# Swapping side chains on a minibinder for a Bacillus CapD-like protein

The starting design is a 67-residue minibinder that lays an extended N-terminal segment, two helices and their connecting loop against a polysaccharide biosynthesis CapD-like domain-containing protein from Bacillus.

Target: MLQLFMNQIKKKEIKITDKRMTRFFLTRENAIKLLIKAATIGKGGEIFVMKSSAWRILDLAEVLIEESGERDVKVVEFGARPGERFHEVLISEHESQNTVVYDEDFLIVLPTINIPGLKQFYADCLPVKGNYSSKEFLMTKEEIKQMLVEGGFLK

Starting binder: QFIFFALRITSIPSSGTLEERLEFAMEQFRELVEENPDDPSGGGIDPEDFEEIIEEAREYLKELEKQ

Backbone model:
Amino acid sequence: MLQLFMNQIKKKEIKITDKRMTRFFLTRENAIKLLIKAATIGKGGEIFVMKSSAWRILDLAEVLIEESGERDVKVVEFGARPGERFHEVLISEHESQNTVVYDEDFLIVLPTINIPGLKQFYADCLPVKGNYSSKEFLMTKEEIKQMLVEGGFLK
Amino acid sequence: QFIFFALRITSIPSSGTLEERLEFAMEQFRELVEENPDDPSGGGIDPEDFEEIIEEAREYLKELEKQ
């Protein structure tokens, strides 16, 4: 996505799906952390979810335009495909009823079926309320810029 | 690098080795990457970055097993 947008900026036109579109992201480091945590701590049947930040795709596009120094770049909406979601849902409202806070980084979705010992293992974890949706964890444009600079995508 | 989709990992029963459990998690990640090609809708990851993440996770597990 970032490289695709950078190429489109050179052509003076960034294409996005819809201005309302939001997405979660993970760093490479956090993806590795999630894989390792699930493999090392997991008991079987539970779902590991890392607490993630999100951005509006329009905000990302505008930050990239602003930082590129290019003038007269147009943002064009080409519309969502059938079935394409405007927002991602990491934890649905229904799943949140069986979701607990493991630590500062991780949430655990427990299965609705009873797996012996699983709920007891997580018994001291606090429950989560409500869904976990990308529309609710948005970074500001300044936060997006700072993260892209720190990640080496911007100078 | 950034991964532009929601990642969720289901654990497997602890009867497997750590390596087997990591491979199960990595296969779920691979399936998600294949379902979310790098495109303007905001999904995906570069295939080279995916393979680097996989190799780094394996190396990290080896370091943990030395403890």

Binder residues 1 to 11 form backbone hydrogen bonds along the target, with F2, L7 and I9 on hydrophobic patches. The first helix covers target L35, I36 and A39, while the second offers E52 and E56 to target R28.

All structures and binding effects here are a model's plausible guesses, not measurements. Each variant is made from the parent, the best design so far. Residues belong to the binder unless marked as the target's.

## T10->F and I53->Y

Strand residue T10 rests on target G45, and I53 in the second helix meets target R28 and I32. How do these swaps rate for binding?

Prediction: Very harmful, most likely. F10 adds target I47, but Y53 loses target I32. The larger ring may fit poorly between the helices, though either swap could be responsible.

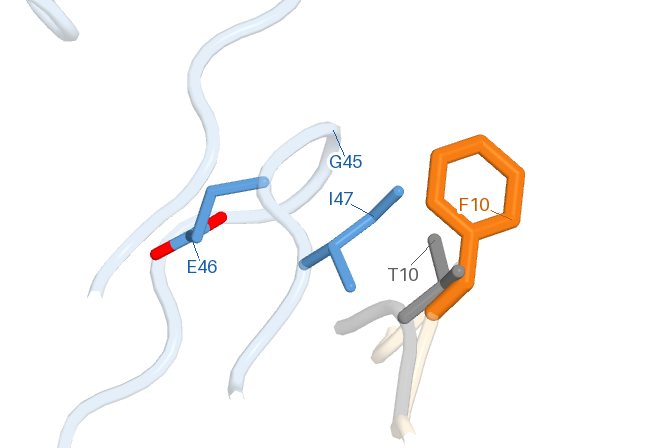
T10->F beside target G45, E46 and I47, with the old side chain gray, the new one orange and target residues blue. In every panel, a dashed line is a polar contact in that particular model; a bond that most other predictions lack is treated as absent in the text.

## I3->K, P13->D and Y60->F

I3 lies against target L26, loop residue P13 grazes target K43 and G44, and helical Y60 contacts target I36. Does this variant bind more tightly than the parent?

Prediction: No; binding is expected to be weaker. K3 keeps its backbone hydrogen bond to target L26 but loses the packing, while D13 and F60 change little. Lysine probably suits that greasy neighbor less well.

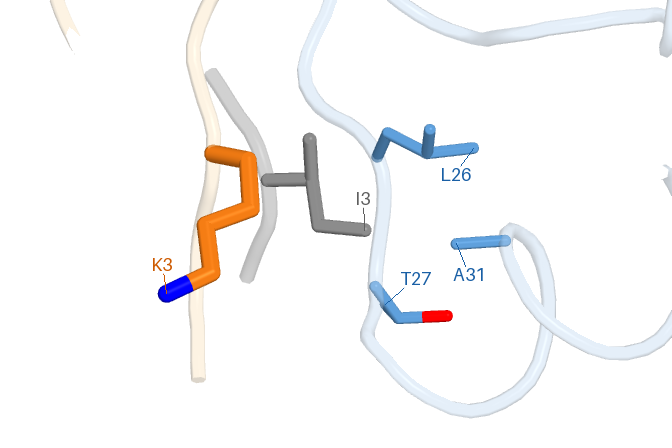
I3->K near target L26, T27 and A31.

## R21->L, I53->V and L61->R

On the helices, R21 hydrogen-bonds to the backbone of target A39, I53 touches target R28 and I32, and L61 skims target I36 and T40. Would you expect tighter or looser binding?

Prediction: Much looser, by the model. L21 cannot donate that side-chain bond, V53 trades target I32 for target A31, and R61 finds no steady partner. Losses at target L35 and T40 suggest that the first helix sits less snugly.

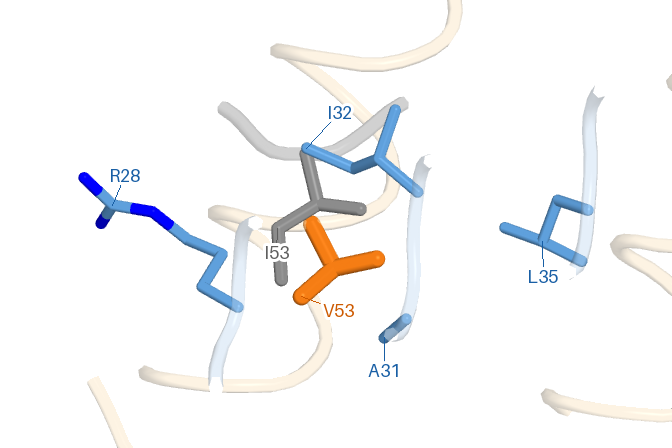
I53->V among target R28, A31, I32 and L35.

## R8->Q, F29->L and I53->E

R8, just before the strand, forms a salt bridge with target E95. Helical F29 covers target L35, and I53 meets target R28 and I32. How does this combination rate?

Prediction: Strongly harmful, most likely. E53 gains a salt bridge to target R28, but neutral Q8 loses the one to target E95, and L29 scarcely reaches target L35. Those losses plausibly outweigh the gain.

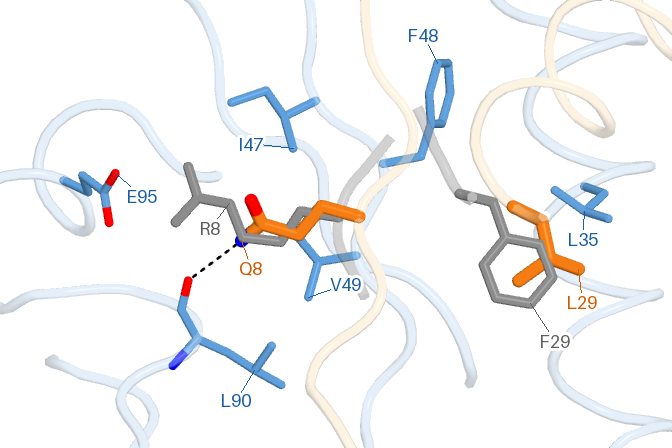
R8->Q and F29->L with target L35, I47, V49, L90 and E95.

## F5->W and S11->A

F5 brushes target F24 and E88. Strand residue S11 hydrogen-bonds with target G44, G45 and E46. Is binding tighter than the parent's?

Prediction: No; computed binding is far weaker. W5 remains peripheral, while A11 loses even the backbone bonds, and Q1 loses its bond to target R28. The segment seems to loosen at both ends, but neither swap can be singled out.

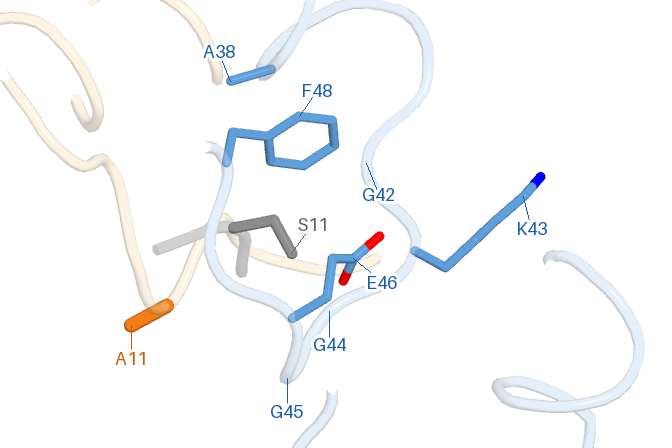
S11->A beside target G44, G45, E46 and F48.

## T10->K, G42->M and D49->Y

T10 touches target G45. Loop residue G42 lies loosely near target M1, R23 and I57, and helical D49 near target R28. Does this variant hold more tightly or more loosely?

Prediction: More loosely, in the model. K10 shifts to target I47, Y49 leans on target R28, and M42 hardly engages. D38 and P40 lose contacts with target M1 and L4, which may contribute.

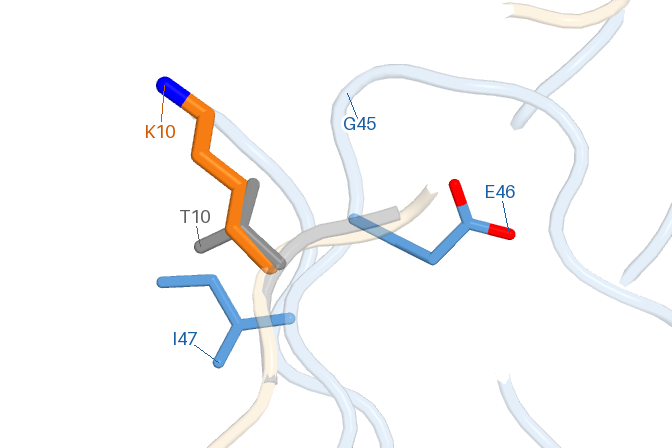
T10->K alongside target G45, E46 and I47.

## Q1->G and F4->S

At the N-terminus, Q1 touches target F153 and bonds through its backbone to target R28. F4 sits among target M1, L2, F25 and W55. How would you rate the pair?

Prediction: Beneficial, most likely, and this variant becomes the parent. G1 keeps the backbone bond, and S4 hydrogen-bonds to target W55 while still touching target M1. A small polar group may suit this spot better than a ring, though the glycine could also help.

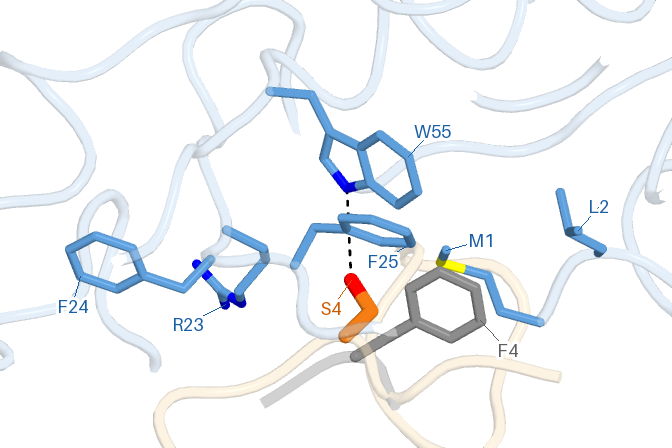
F4->S among target M1, L2, F25 and W55.

## F2->I and S41->N

F2 now nestles among target M1, L2, F25, T27, W55 and F153. Loop residue S41 only grazes target T17, M21, I57 and E84. Does this variant bind more tightly than its parent?

Prediction: No; modelled binding is weaker. N41 gains hydrogen bonds to target T17 and E84. However, I2 exchanges target L2 and T27 for target M147, and S4 loses its bond to target W55. Isoleucine may fill this aromatic pocket less well.

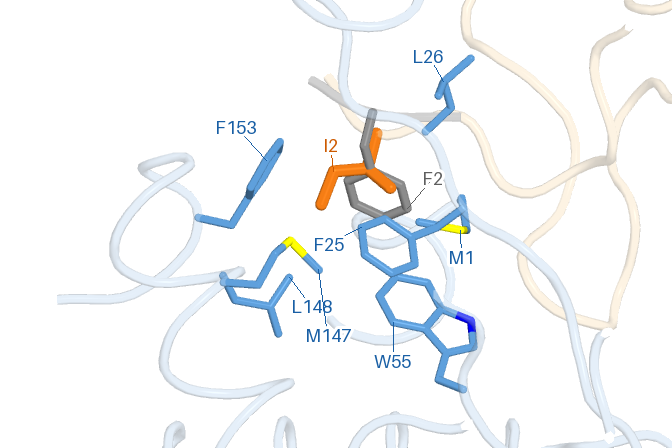
F2->I near target F25, W55, M147 and F153.

## G1->E, R21->F and P40->N

G1 and R21 bond to the backbone of target R28 and A39 respectively, and loop residue P40 touches target K15. Is the result tighter or looser?

Prediction: Looser, as computed. E1 gains a salt bridge to target R28, F21 covers target L35, A38 and A39, and N40 moves to target L4 and F78. These gains perhaps fail to repay the lost hydrogen bonds from positions 4 and 21.

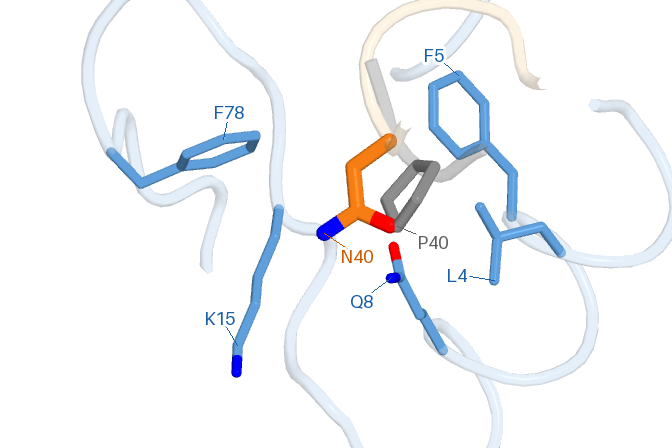
P40->N near target L4, K15 and F78.

## S11->A, S14->P and G42->R

S11 hydrogen-bonds with target G44, G45 and E46. In the loops, S14 skims target G42 and K43, and binder G42 skims target M1, F5 and I57. How do these swaps rate?

Prediction: Beneficial, most likely, and all three carry forward into the new parent. A11 keeps backbone bonds to target G45 and E46 this time, so the serine hydroxyl appears dispensable. P14 settles against target K43 and may stiffen its loop. R42 forms a salt bridge with target E84 and bonds through its backbone to target R23, plausibly anchoring the connecting loop despite the like charge of nearby target R81. The credit cannot be divided.

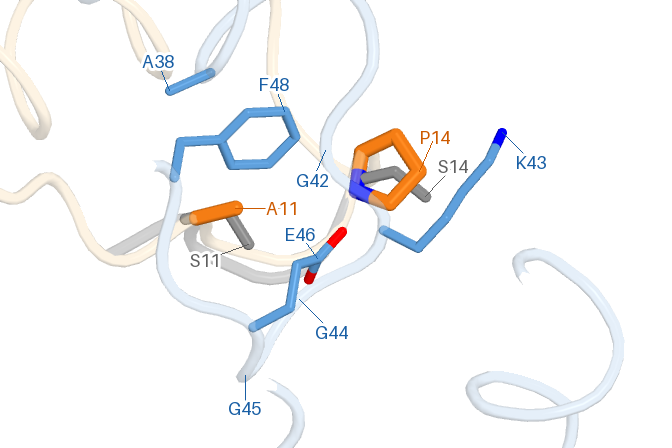
S11->A and S14->P along target G42 to E46 and F48.

## I3->Y and L7->V

In the extended segment, I3 contacts target L26, and L7 spans target L26, A31 and L34. Does this variant bind more tightly than the parent?

Prediction: No; predicted binding is much weaker. Y3 leans toward target R28, V7 retains only target L34, and I9 loses target L35. Uncovering this hydrophobic patch is a likely cost.

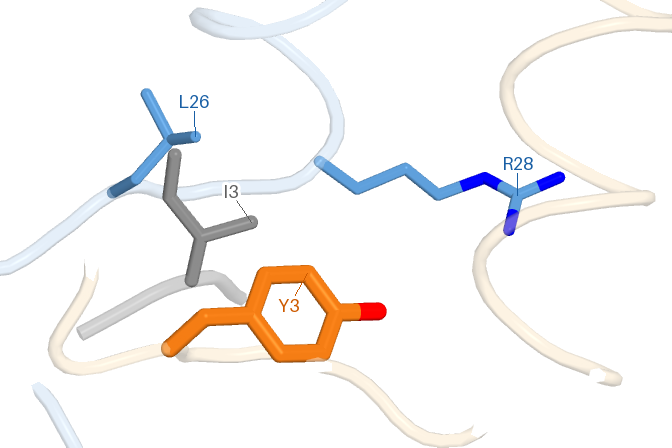
I3->Y beside target L26 and R28.

## F2->I and G43->I

F2 contacts target M1, L2, F25, W55 and F153, while loop residue G43 hardly reaches target M1. Would you expect a tighter or looser hold?

Prediction: Far looser, in the model. I43 now meets target M1, but I2, S4 and D38 lose contacts with it, and the S4 bond to target W55 disappears. Replacing a flexible glycine may disturb this corner, compounding the loss of the ring.

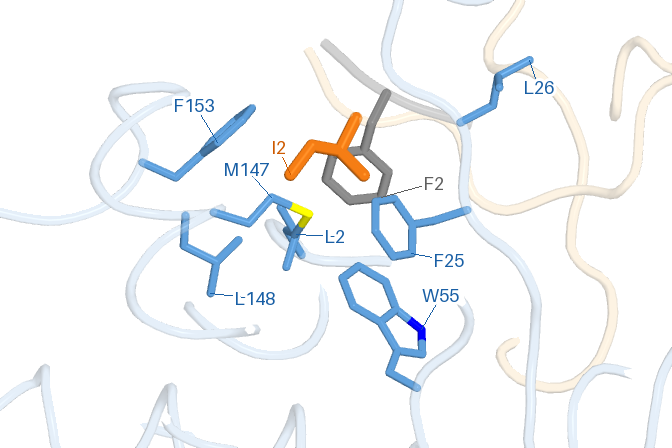
F2->I among target L2, F25, W55 and F153.

## F2->I, P14->A and S41->N

F2 occupies its aromatic pocket, P14 rests on target K43, and S41 touches target I16 and F78. How does this set rate?

Prediction: Harmful, most likely. N41 bonds to the backbone of target K15 and T17, but I2 loses target M1, L2 and F25, and A14 slips from target K43. Lost packing probably outweighs the added polar contacts.

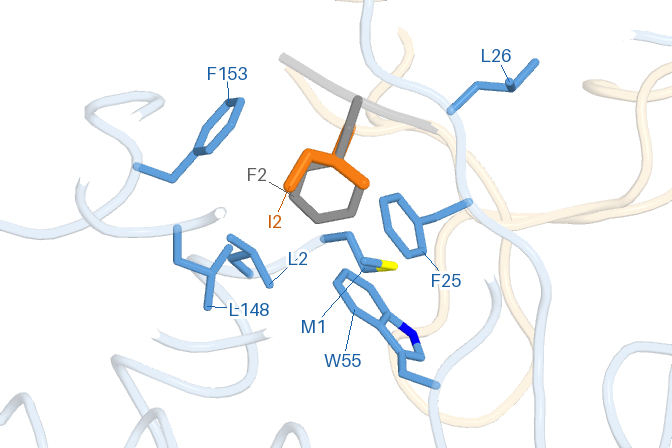
F2->I with target M1, L2, F25, W55 and F153.

## F5->N, A6->K and L22->A

The backbones of F5 and A6 bond to target F24 and E88 respectively. Helical L22 covers target L35, I36 and A39. Is binding tighter than the parent's?

Prediction: No; it is expected to be far weaker. N5 touches target F24 and E88, yet those backbone bonds vanish, K6 makes no salt bridge, and A22 falls short of the target helix. Both lost bonding and lost hydrophobic bulk could matter.

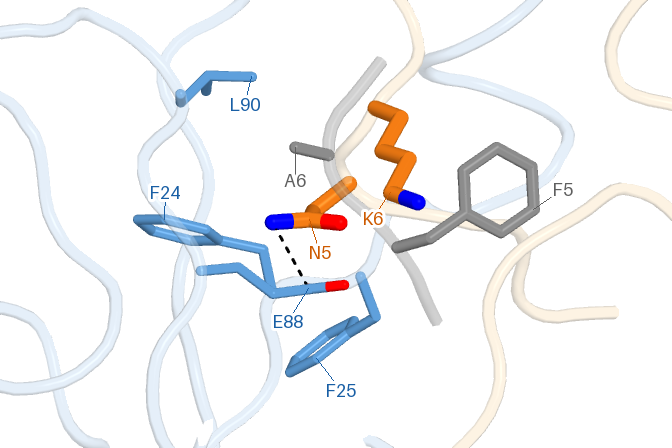
A6->K and F5->N near target F24, F25, E88 and L90.

## S41->W, G43->I and E52->D

S41 touches target I16 and F78, G43 grazes target M1, and helical E52 pairs with target R28. Does this variant bind more tightly or more loosely?

Prediction: Much more loosely, as modelled. W41 adds target F5 and I57, but I43 gains nothing, and D38 and P40 lose contacts, suggesting a crowded loop. D52 loses the salt bridge, presumably because aspartate is shorter.

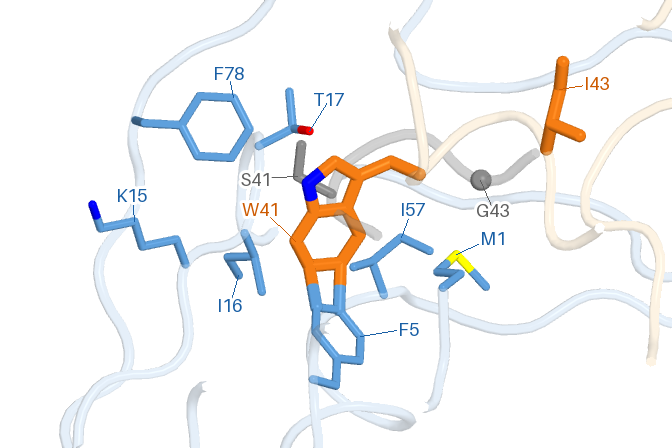
S41->W and G43->I among target M1, F5, I16, I57 and F78.

## F5->L and L7->V

F5 pairs its backbone with target F24, and L7 touches target L26, A31 and L34. How would you rate these swaps?

Prediction: Harmful, most likely. L5 keeps the backbone bond, while V7 loses target A31. Valine may be too short, although F29 and I53 take up that contact, so the contacts explain the result only partly.

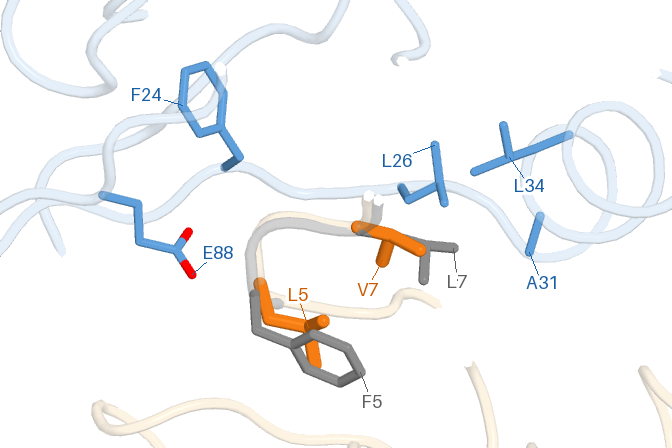
L7->V and F5->L beside target F24, L26, A31 and L34.

## The best design and what the target wants

The best predicted binder carries Q1->G, F4->S, S11->A, S14->P and G42->R, and its interface is modelled with confidence.

Final binder: GFISFALRITAIPPSGTLEERLEFAMEQFRELVEENPDDPSRGGIDPEDFEEIIEEAREYLKELEKQ

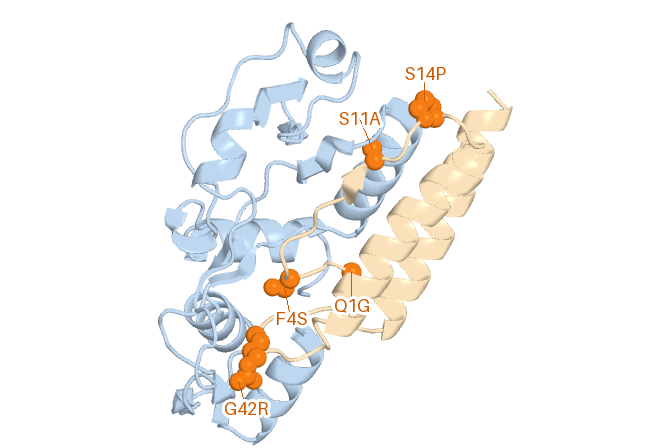
The final complex, with the target pale blue, the binder pale orange and side chains that differ from the start as orange spheres.

Because swaps always come in groups, preferences at single positions are inferences. The predictions favor an extended segment whose backbone pairs with target R28, L26, F24, F48, G45 and E46. Along it, they favor an aromatic F2, aliphatic I3, L7 and I9, a positive R8 facing target E95, small residues at 1, 4 and 11, and proline just beyond at 14. The S4 hydrogen bond to target W55 looks worth protecting, since many weaker-predicted variants lose it.

On the helices, they favor full-sized hydrophobic side chains at 22, 29 and 53 against target I32, L35 and I36, a hydrogen-bond donor at 21, and glutamates long enough to reach target R28. The connecting loop fares best with S41, an R42 facing target E84, and G43.

The predictions argue against shortening the hydrophobic anchors, adding bulk at 10, 41 or 43, and gaining new contacts at the expense of established packing and backbone bonds.